Engineer: The target is the sporulation protein YabP: MEEKNVQKYGHTVMLRDRSIMSITGVLDVLAFDEEMVVLDTEQGMLTMKGIDLHVQRLDLERQELELEGELESLVYSNSHSYGRDGGSLLSKLFK

The starting design is an antibody Fv: VH: EVQLVQSGAEVKKPGESLKISCKGSGYTSTQSLTGWVRQMPGKGLEWMGIIITSASKARYSPSFQGQVTISADKSITTAYLQWSSLKASDTAMYYCARRAFSKSENRQHWGQGTLVTVSS VL: DIVMTQTPLSSPVTLGQPASISCRSSQSLLNSNGNTYLYWLQQRPGQPPRLLIYEVSNRFSGVPDRFSGSGAGTDFTLKISRVEAEDVGVYYCMQVRGNLATFGGGTKVEIK

Predicted structure:
């Protein structure tokens, strides 16, 4: 049992049938709703857009996310500011 | 039916710690957002912060950053609001609001409120 | 950072008559994505708040159609076309930007 040590598993995205996504190297979830998930990852900010997106499992200690739904796009950015646009967690609570 | 039930009213002295809870029942979703609102006696509403049930950290309104801790228990549908050292100015009603993202239930619900009274 | 100002502070209304509540923000609430994150909540006496209107004009599930929201930019209005006894309470506008929500000071609707 040890894995020890690579502290990070690297950032990966496995996409099956454009509907099941397993993602590693997830540092934080910056926003989510049924149409969009924004992640801070080891390789930058990742925006995934789609239809009927659901977070099935999130384990930030293991840096793992499992997402299900119909994925339409997956875009990386080196920007660190997901802040002034809509799509914040607060706007998703009030809908 | 879905409900949010908050822990009961508290009477505390300055300097004491406190953790209040907001428990969902009737939910089938494993993922949700829970937020907290403060209402001081006779005053309006103030947003405190929000957490994703499975996340390790919450996001706070700037005036509450470092003043309270918002957390969630991932094995149950419960969110918490916690103070390490209460002040008299923490006297208020505290409400939680929650939205789950399941096909069967995806609407916002509010807890009934927890009155916290801090006096010497 | 954004200040939300509601008027009037109190709105005594005869049953069956309309009520109108104004909310003004210190800066435009139009987001770069074209959405405006302006909300209205109702708090009946002794009860928690509840969502009435989201994103300016959309009624939340179960909210009667006598409630309507309108506005753009910095000026927003909640209207109740015919006030009923159960509409007594305090109404708050709220804006959302990033991880910050800001409430207006509230408008008390009461029956005179």
């Amino acid at each position: 049992m040890e894995e020890k040590n690579v502290q990070k598993y690297g950032h990966t995205v496995m996409l099956r049938d454009r509907s099941i996504m397993s993602i590693t190297g997830v540092l934080d979830v910056l926003a989510f709703d049924e149409e969009m998930v924004v992640l801070d990852t080891e390789q930058g900010m990742l925006t995934m857009k789609g239809i009927d997106l659901h977070v099935q499992r999130l384990d930030l200690e293991r840096q793992e996310l499992e997402l299900e739904g119909e994925l339409e796009s997956l875009v990386y950015s080196n920007s660190h500011s997901y802040g002034r646009d809509g799509g914040s967690l607060l706007s998703k609570l009030f809908k | 039916e879905v409900q949010l039930v908050q822990s009961g009213a508290e009477v505390k002295k300055p300097g004491e710690s406190l953790k209040i809870s907001c428990k969902g029942s009737g939910y089938t979703s494993t993922q949700s957002l829970t937020g907290w609102v403060r209402q001081m006696p006779g005053k309006g509403l103030e947003w405190m912060g929000i957490i994703i049930t499975s996340a390790s950290k919450a996001r706070y309104s700037p005036s509450f950053q470092g003043q309270v801790t918002i957390s969630a228990d991932k094995s149950i549908t419960t969110a918490y609001l916690q103070w390490s050292s209460l002040k008299a100015s923490d006297t208020a009603m505290y409400y939680c609001a929650r939205r789950a993202f399941s096909k069967s239930e995806n609407r916002q619900h509010w807890g009934q409120g927890t009155l916290v009274t801090v006096s010497s | 950072d954004i200040v939300m100002t509601q008027t009037p502070l109190s709105s005594p209304v005869t049953l069956g008559q309309p009520a109108s509540i104004s909310c003004r923000s210190s800066q435009s609430l139009l987001n770069s994505n074209g959405n405006t994150y302006l909300y209205w909540l109702q708090q009946r006496p002794g009860q928690p708040p509840r969502l009435l209107i989201y994103e300016v004009s959309n009624r939340f599930s179960g909210v009667p159609d006598r409630f309507s929201g309108s506005g753009a930019g910095t000026d927003f209005t909640l209207k109740i076309s015919r006030v009923e006894a159960e509409d007594v309470g305090v109404y708050y506008c709220m804006q959302v930007r990033g991880n910050l929500a800001t409430f207006g000071g509230g408008t008390k609707v009461e029956i005179k």

How does it sit?

Analyst: All structures and binding effects here are computed rather than measured, so they may be mistaken. HC and LC mark the binder's heavy and light chains, each numbered sequentially, and unprefixed residues belong to the target.

Both chains gather around the target's C-terminal helix and tail. HC L33, HC W47 and HC I50 between them cover L89, L90 and L93, while F94 lies among hydrophobic side chains from both chains. HC R59 forms a salt bridge with target D28, and HC R99 forms another with E34.

Engineer: With that as the reference, does HC F101L plus LC L100N help or hurt?

Analyst: HC F101 in CDR-H3 rests on target F32, and LC L100 in CDR-L3 grazes L90. The pair is predicted to do neither, so the reference stays. The leucine still meets F32 and the asparagine still grazes L90, suggesting that the F32 contact does not require an aromatic partner.

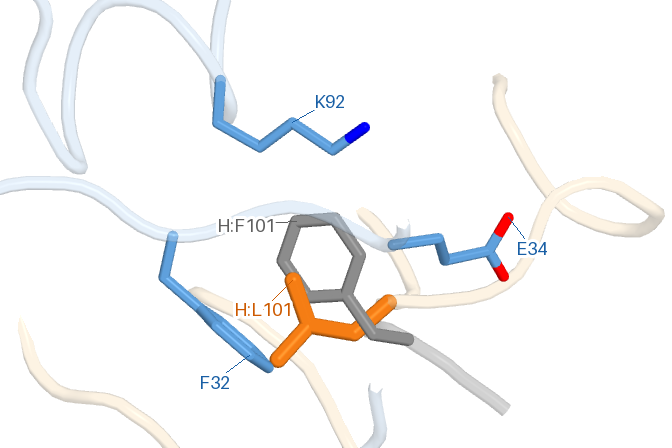
HC F101L is shown by target F32, E34 and K92, with the old side chain gray, the new one orange and target residues blue. These views use one predicted model apiece and draw its polar contacts as dashes; only those that persist from model to model count as bonds in the text.

Engineer: Can HC Q31R with HC F101Y be regarded as beneficial?

Analyst: HC Q31 in CDR-H1 brushes target L58, and HC F101 lies against F32. No, the pair is predicted to be detrimental. No reliable pose emerges, so contacts cannot show whether the added charge or the added hydroxyl is responsible.

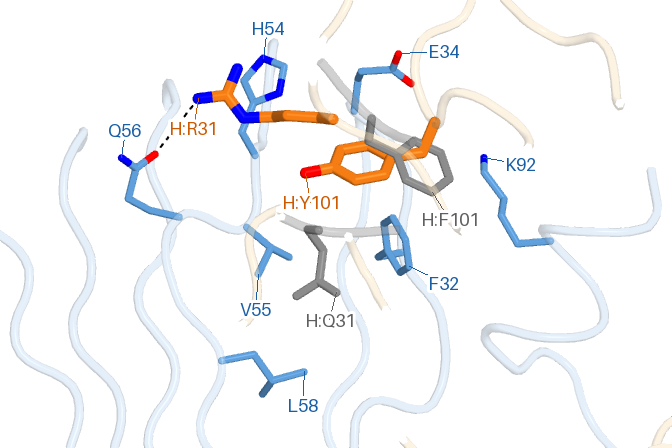
HC F101Y and HC Q31R are shown with target F32, V55, L58 and their neighbors.

Engineer: Where does HC R99I with LC G98T land relative to the reference?

Analyst: Besides pairing with target E34, HC R99 in CDR-H3 hydrogen-bonds to the K92 and K95 backbones and leans on K92 and L93. The backbone of LC G98 in CDR-L3 bonds to S88. The variant lands below the reference in the predictions. Its placement is uncertain, but isoleucine cannot supply arginine's polar bonds, which may contribute.

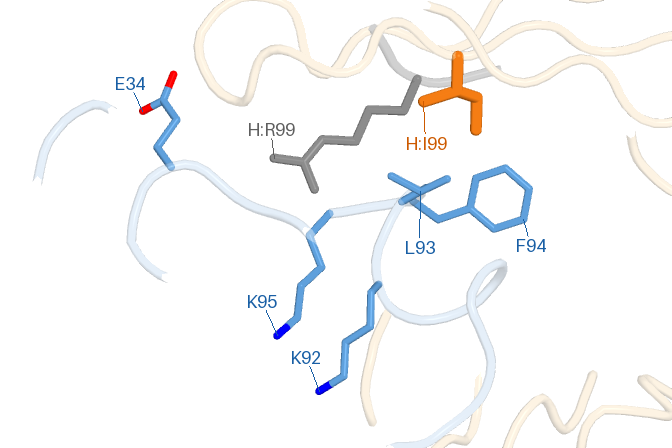
HC R99I is shown with target E34 and K92 through K95.

Engineer: If the binder carried HC Q31D and HC A100G, would binding get stronger?

Analyst: HC Q31 only skims target L58, and HC A100 in CDR-H3 has no lasting contact. Yes, predicted binding gets stronger, and this variant becomes the reference. The aspartate lies against L58 and hydrogen-bonds to its backbone. In CDR-H2, HC I52 now meets target L60, and HC S54 bonds to the L60 backbone. The shorter side chain may let this stretch settle closer, or glycine may relax CDR-H3; neither change is tested alone.

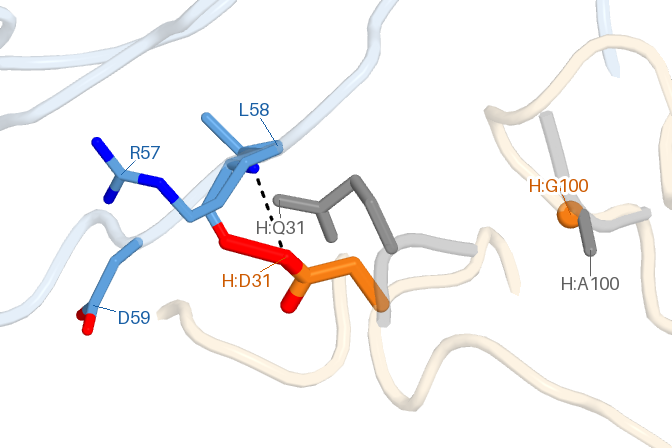
HC Q31D and HC A100G are shown with target R57, L58 and D59, the old binder laid onto the new pose.

Engineer: Is HC R59L with LC N99M a gain or a loss, in your view?

Analyst: HC R59 in CDR-H2 pairs with target D28, bonds to the V29 backbone and touches L89. LC N99 in CDR-L3 just reaches L90. Seemingly a large loss, as modelled. There is no dependable pose, but leucine can replace only the greasy part of arginine, so losing the polar anchor is a plausible cause.

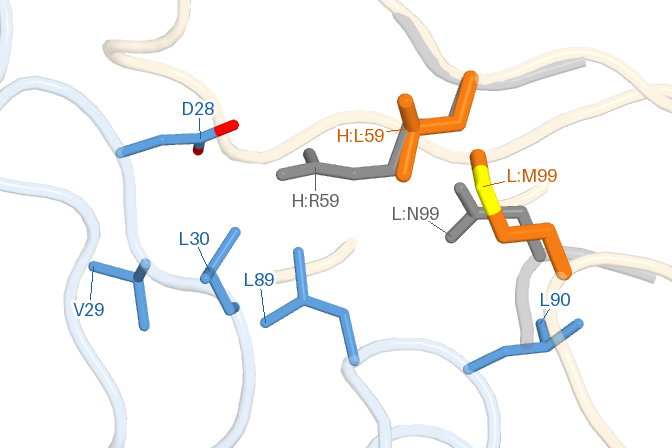
HC R59L and LC N99M are laid onto the earlier pose, with target D28, V29, L89 and L90.

Engineer: Explain what HC R98I with LC V96W does to binding.

Analyst: HC R98 in CDR-H3 has marginal contact with target L93, while LC V96 in CDR-L3 sits against L90 and S91. The pair impairs predicted binding. The new arrangement is unresolved, though tryptophan may be too large for valine's place beside the helix.

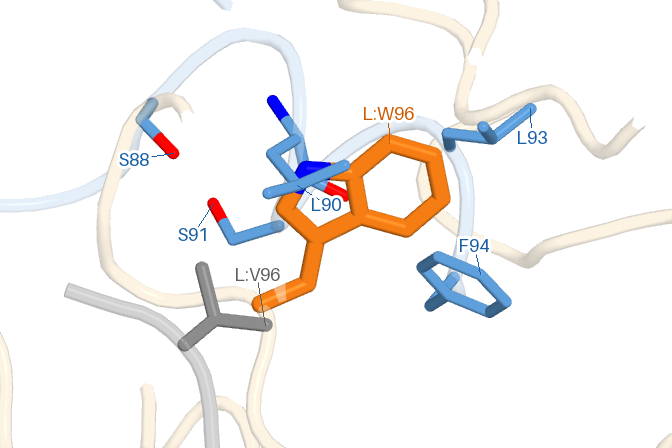
LC V96W is laid onto the earlier pose, with target S88, L90, S91, L93 and F94.

Engineer: Does HC S54Y with HC K103N help or hurt?

Analyst: HC S54 bonds to the target's L60 backbone, and HC K103 in CDR-H3 makes a salt bridge with D52 while resting on H54. The pair is predicted to hurt. Tyrosine trades the backbone bond for contact with L58, and asparagine merely grazes E34. HC D31 and HC I52 lose their packing on L58 and L60 respectively, and framework HC K74 loses a salt bridge to D59. Both changes remove polar contacts, so either could be responsible.

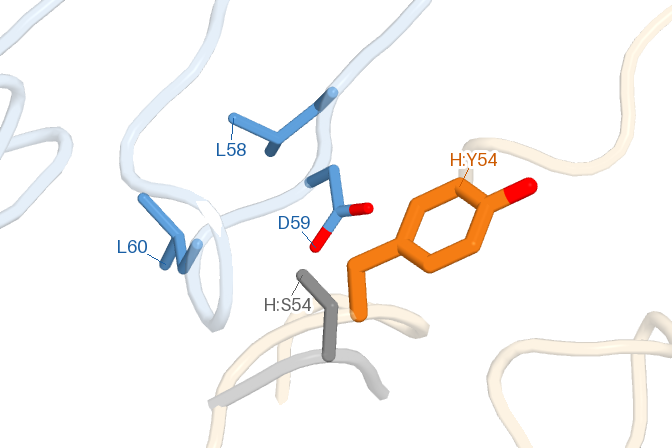
HC S54Y is shown with target L58, D59 and L60.

Engineer: Can HC S54R with LC S32K be considered beneficial for engaging the target?

Analyst: HC S54 has its bond to target L60, and LC S32 in CDR-L1 brushes D85. No, the computed effect is detrimental. Positive charges might seem suited to nearby D59 and D85, but there is no trustworthy pose to show such pairing or explain the decline.

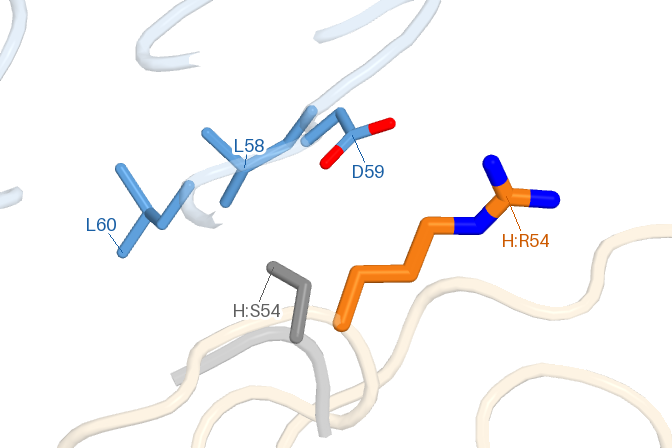
HC S54R is shown beside target L58, D59 and L60.

Engineer: Where does LC N33D with LC G98N fall against the reference?

Analyst: LC N33 in CDR-L1 skims target G86 and G87, and LC G98 bonds through its backbone to S88. The prediction puts the variant below the reference. Aspartate keeps the faint contacts, but LC N98 has no stable partner. Across the interface, HC D31 loses its packing on L58, and HC I52 and HC S54 lose their contacts with L60. Replacing the glycine may shift how the whole Fv sits.

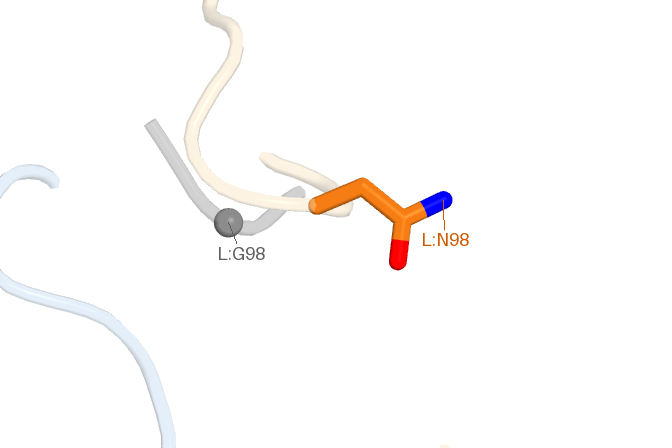
LC G98N is shown with the old binder laid onto the new pose and no target residue close enough to draw.

Engineer: With HC A55S and HC F101L, would binding strengthen?

Analyst: HC A55 in CDR-H2 hardly reaches target L60, while HC F101 now touches F32, V55 and L58. Yes, binding is predicted to get much stronger, and both changes join the reference. Serine settles against L60. Leucine contacts F32, V55 and K92, and its backbone hydrogen-bonds to that of V55. HC D31 adds contacts with V55 and R57, and HC S54 adds a bond to the L58 backbone. HC Q108 loses its contact with F94, and LC E55 its salt bridge to K95.

A smaller side chain may let CDR-H3 approach the target's strand. Yet HC F101L also appears in the earlier neutral variant, so any benefit from it seems to depend on the accompanying changes.

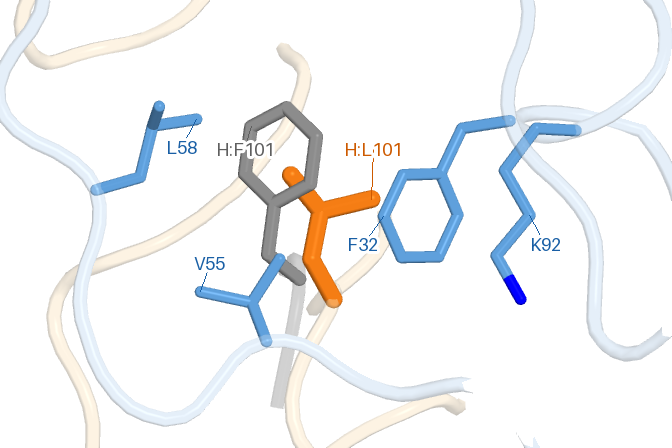
HC F101L is shown with target F32, V55, L58 and K92.

Engineer: Do you read HC L101I with LC E55L as a gain or a loss?

Analyst: HC L101 has that packing and the backbone bond to target V55, while LC E55 in CDR-L2 now only grazes K95. Seemingly a heavy loss in predicted binding. Isoleucine touches F32, V55 and L58 but lacks the backbone bond, and LC L55 finds no steady partner. The contacts just gained by HC D31 and HC S54 disappear. Branching next to the backbone may hinder pairing with the strand, though the LC change could also matter.

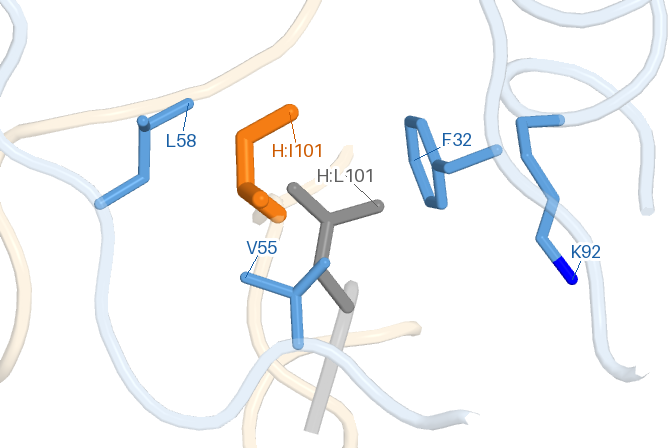
HC L101I is shown among target F32, V55, L58 and K92.

Engineer: Explain the effect of HC L33I with LC Y54H.

Analyst: HC L33 in CDR-H1 lies on target L89, K92 and L93, and framework LC Y54 lies against K95. The pair sharply impairs modelled binding. Isoleucine loses L89, and histidine leaves K95 to brush F94. HC I52 and HC S54 also lose their hold on L60. Shape may matter as much as hydrophobicity along the helix, although the two changes cannot be separated.

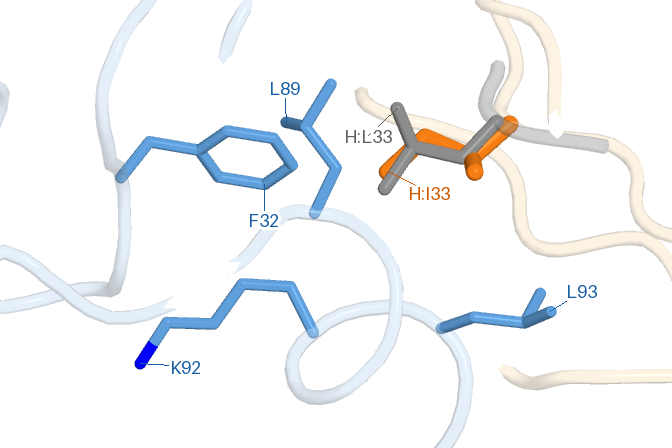
HC L33I is shown with target F32, L89, K92 and L93.

Engineer: Do HC D31F and HC S54M help or hurt?

Analyst: HC D31 touches target V55, R57 and L58 and bonds to the L58 backbone. HC S54 bonds to the L58 and L60 backbones and touches D59. They are predicted to hurt badly. Phenylalanine meets F32, V55 and L58, and methionine meets L58, but those hydrogen bonds vanish and HC I52 leaves L58 and L60. Nonpolar contact seems a poor substitute where the target exposes its backbone.

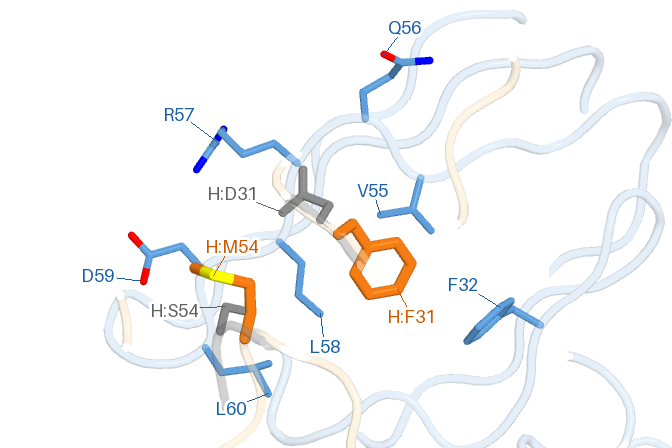
HC D31F and HC S54M are shown with target F32 and V55 through L60.

Engineer: Can HC A97V with HC R99D count as beneficial?

Analyst: In CDR-H3, HC A97 just reaches target L93. HC R99 still lies on K92 and L93 and bonds to the K92 and K95 backbones, though its charge is near that of K92. No, the pair is predicted to be strongly detrimental. No clear pose emerges. Aspartate would remove the repulsion, but, like isoleucine, it probably cannot reproduce arginine's reach and hydrogen-bond donation.

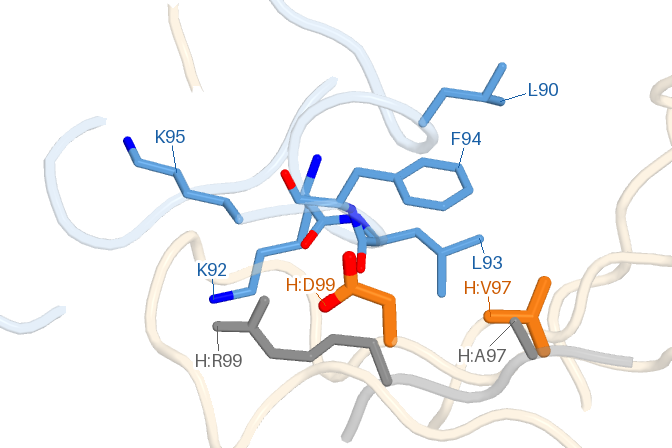
HC R99D and HC A97V are laid onto the earlier pose, with target L90 and K92 through K95.

Engineer: Where does HC S54W with HC K103Y land?

Analyst: HC S54 holds the target backbone at L58 and L60, while HC K103 pairs with D52 and touches H54 and E68. The variant is predicted to land far below the reference. Tryptophan spreads over V29, F32, L58, L60 and L89 and bonds to D28 and the V29 backbone. Tyrosine retains only H54, and HC D31 loses its packing on V55, R57 and L58. The large ring may win its contacts by displacing the strand, and the missing salt bridge may add to the cost.

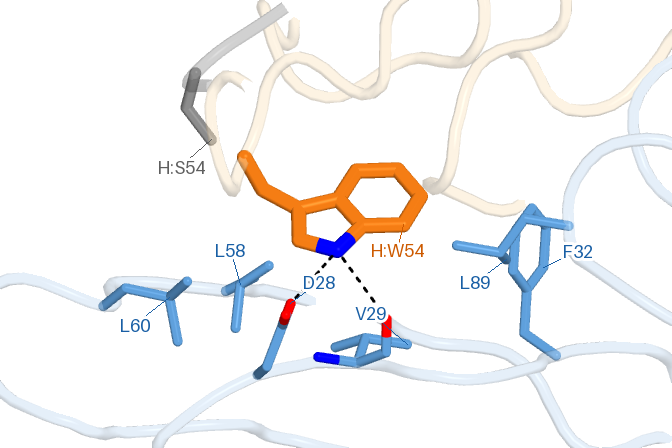
HC S54W is shown with target D28, V29, F32, L58, L60 and L89, the old binder laid onto the new pose.

Engineer: If the binder carried HC L101Y and LC G98F, would it bind more strongly?

Analyst: HC L101 touches target F32, V55 and K92 and pairs with the V55 backbone, and LC G98 bonds to S88. No, binding is expected to weaken greatly. Tyrosine keeps F32 and V55, and phenylalanine meets D85, but both hydrogen bonds go, and HC D31 loses V55 and R57. Bulk at either site may prevent a close backbone approach.

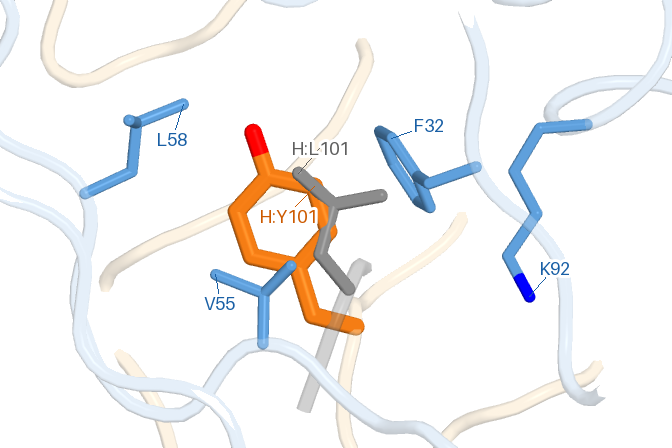
HC L101Y is shown beside target F32, V55, L58 and K92.

Engineer: Which design comes out best overall?

Analyst: The one carrying HC Q31D, HC A55S, HC A100G and HC F101L, with the LC unchanged. It is predicted to bind far better than the start, with moderate confidence in its interface.

Its sequence is: VH: EVQLVQSGAEVKKPGESLKISCKGSGYTSTDSLTGWVRQMPGKGLEWMGIIITSSSKARYSPSFQGQVTISADKSITTAYLQWSSLKASDTAMYYCARRGLSKSENRQHWGQGTLVTVSS VL: DIVMTQTPLSSPVTLGQPASISCRSSQSLLNSNGNTYLYWLQQRPGQPPRLLIYEVSNRFSGVPDRFSGSGAGTDFTLKISRVEAEDVGVYYCMQVRGNLATFGGGTKVEIK

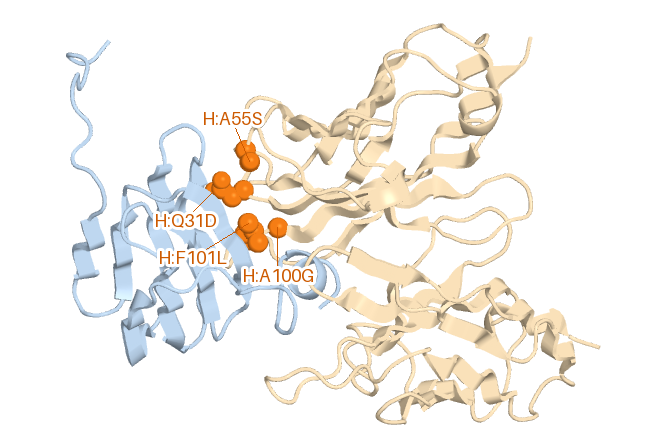
The whole final complex is shown with the target pale blue, the binder pale orange and side chains that differ from the start as orange spheres.

Engineer: What does this target want from a binder?

Analyst: The predictions favor a hydrophobic cradle for target L89, L90, L93 and F94, including HC L33, HC W47, HC I50 and LC V96, together with a close hold on V55 through L60. That hold uses short polar side chains at HC D31, HC S54 and HC S55, nonpolar packing from HC I52, and HC L101, whose backbone pairs with V55. They also favor long, positive side chains: HC R59 for target D28, HC K103 for D52, and HC R99 for the C-terminal backbone.

They disfavor large residues at HC 54, isoleucine or tyrosine at HC 101, and replacing LC G98. Because the changes come in pairs, each preference is an inference, but variants that trade backbone hydrogen bonds for bulk repeatedly fare worse.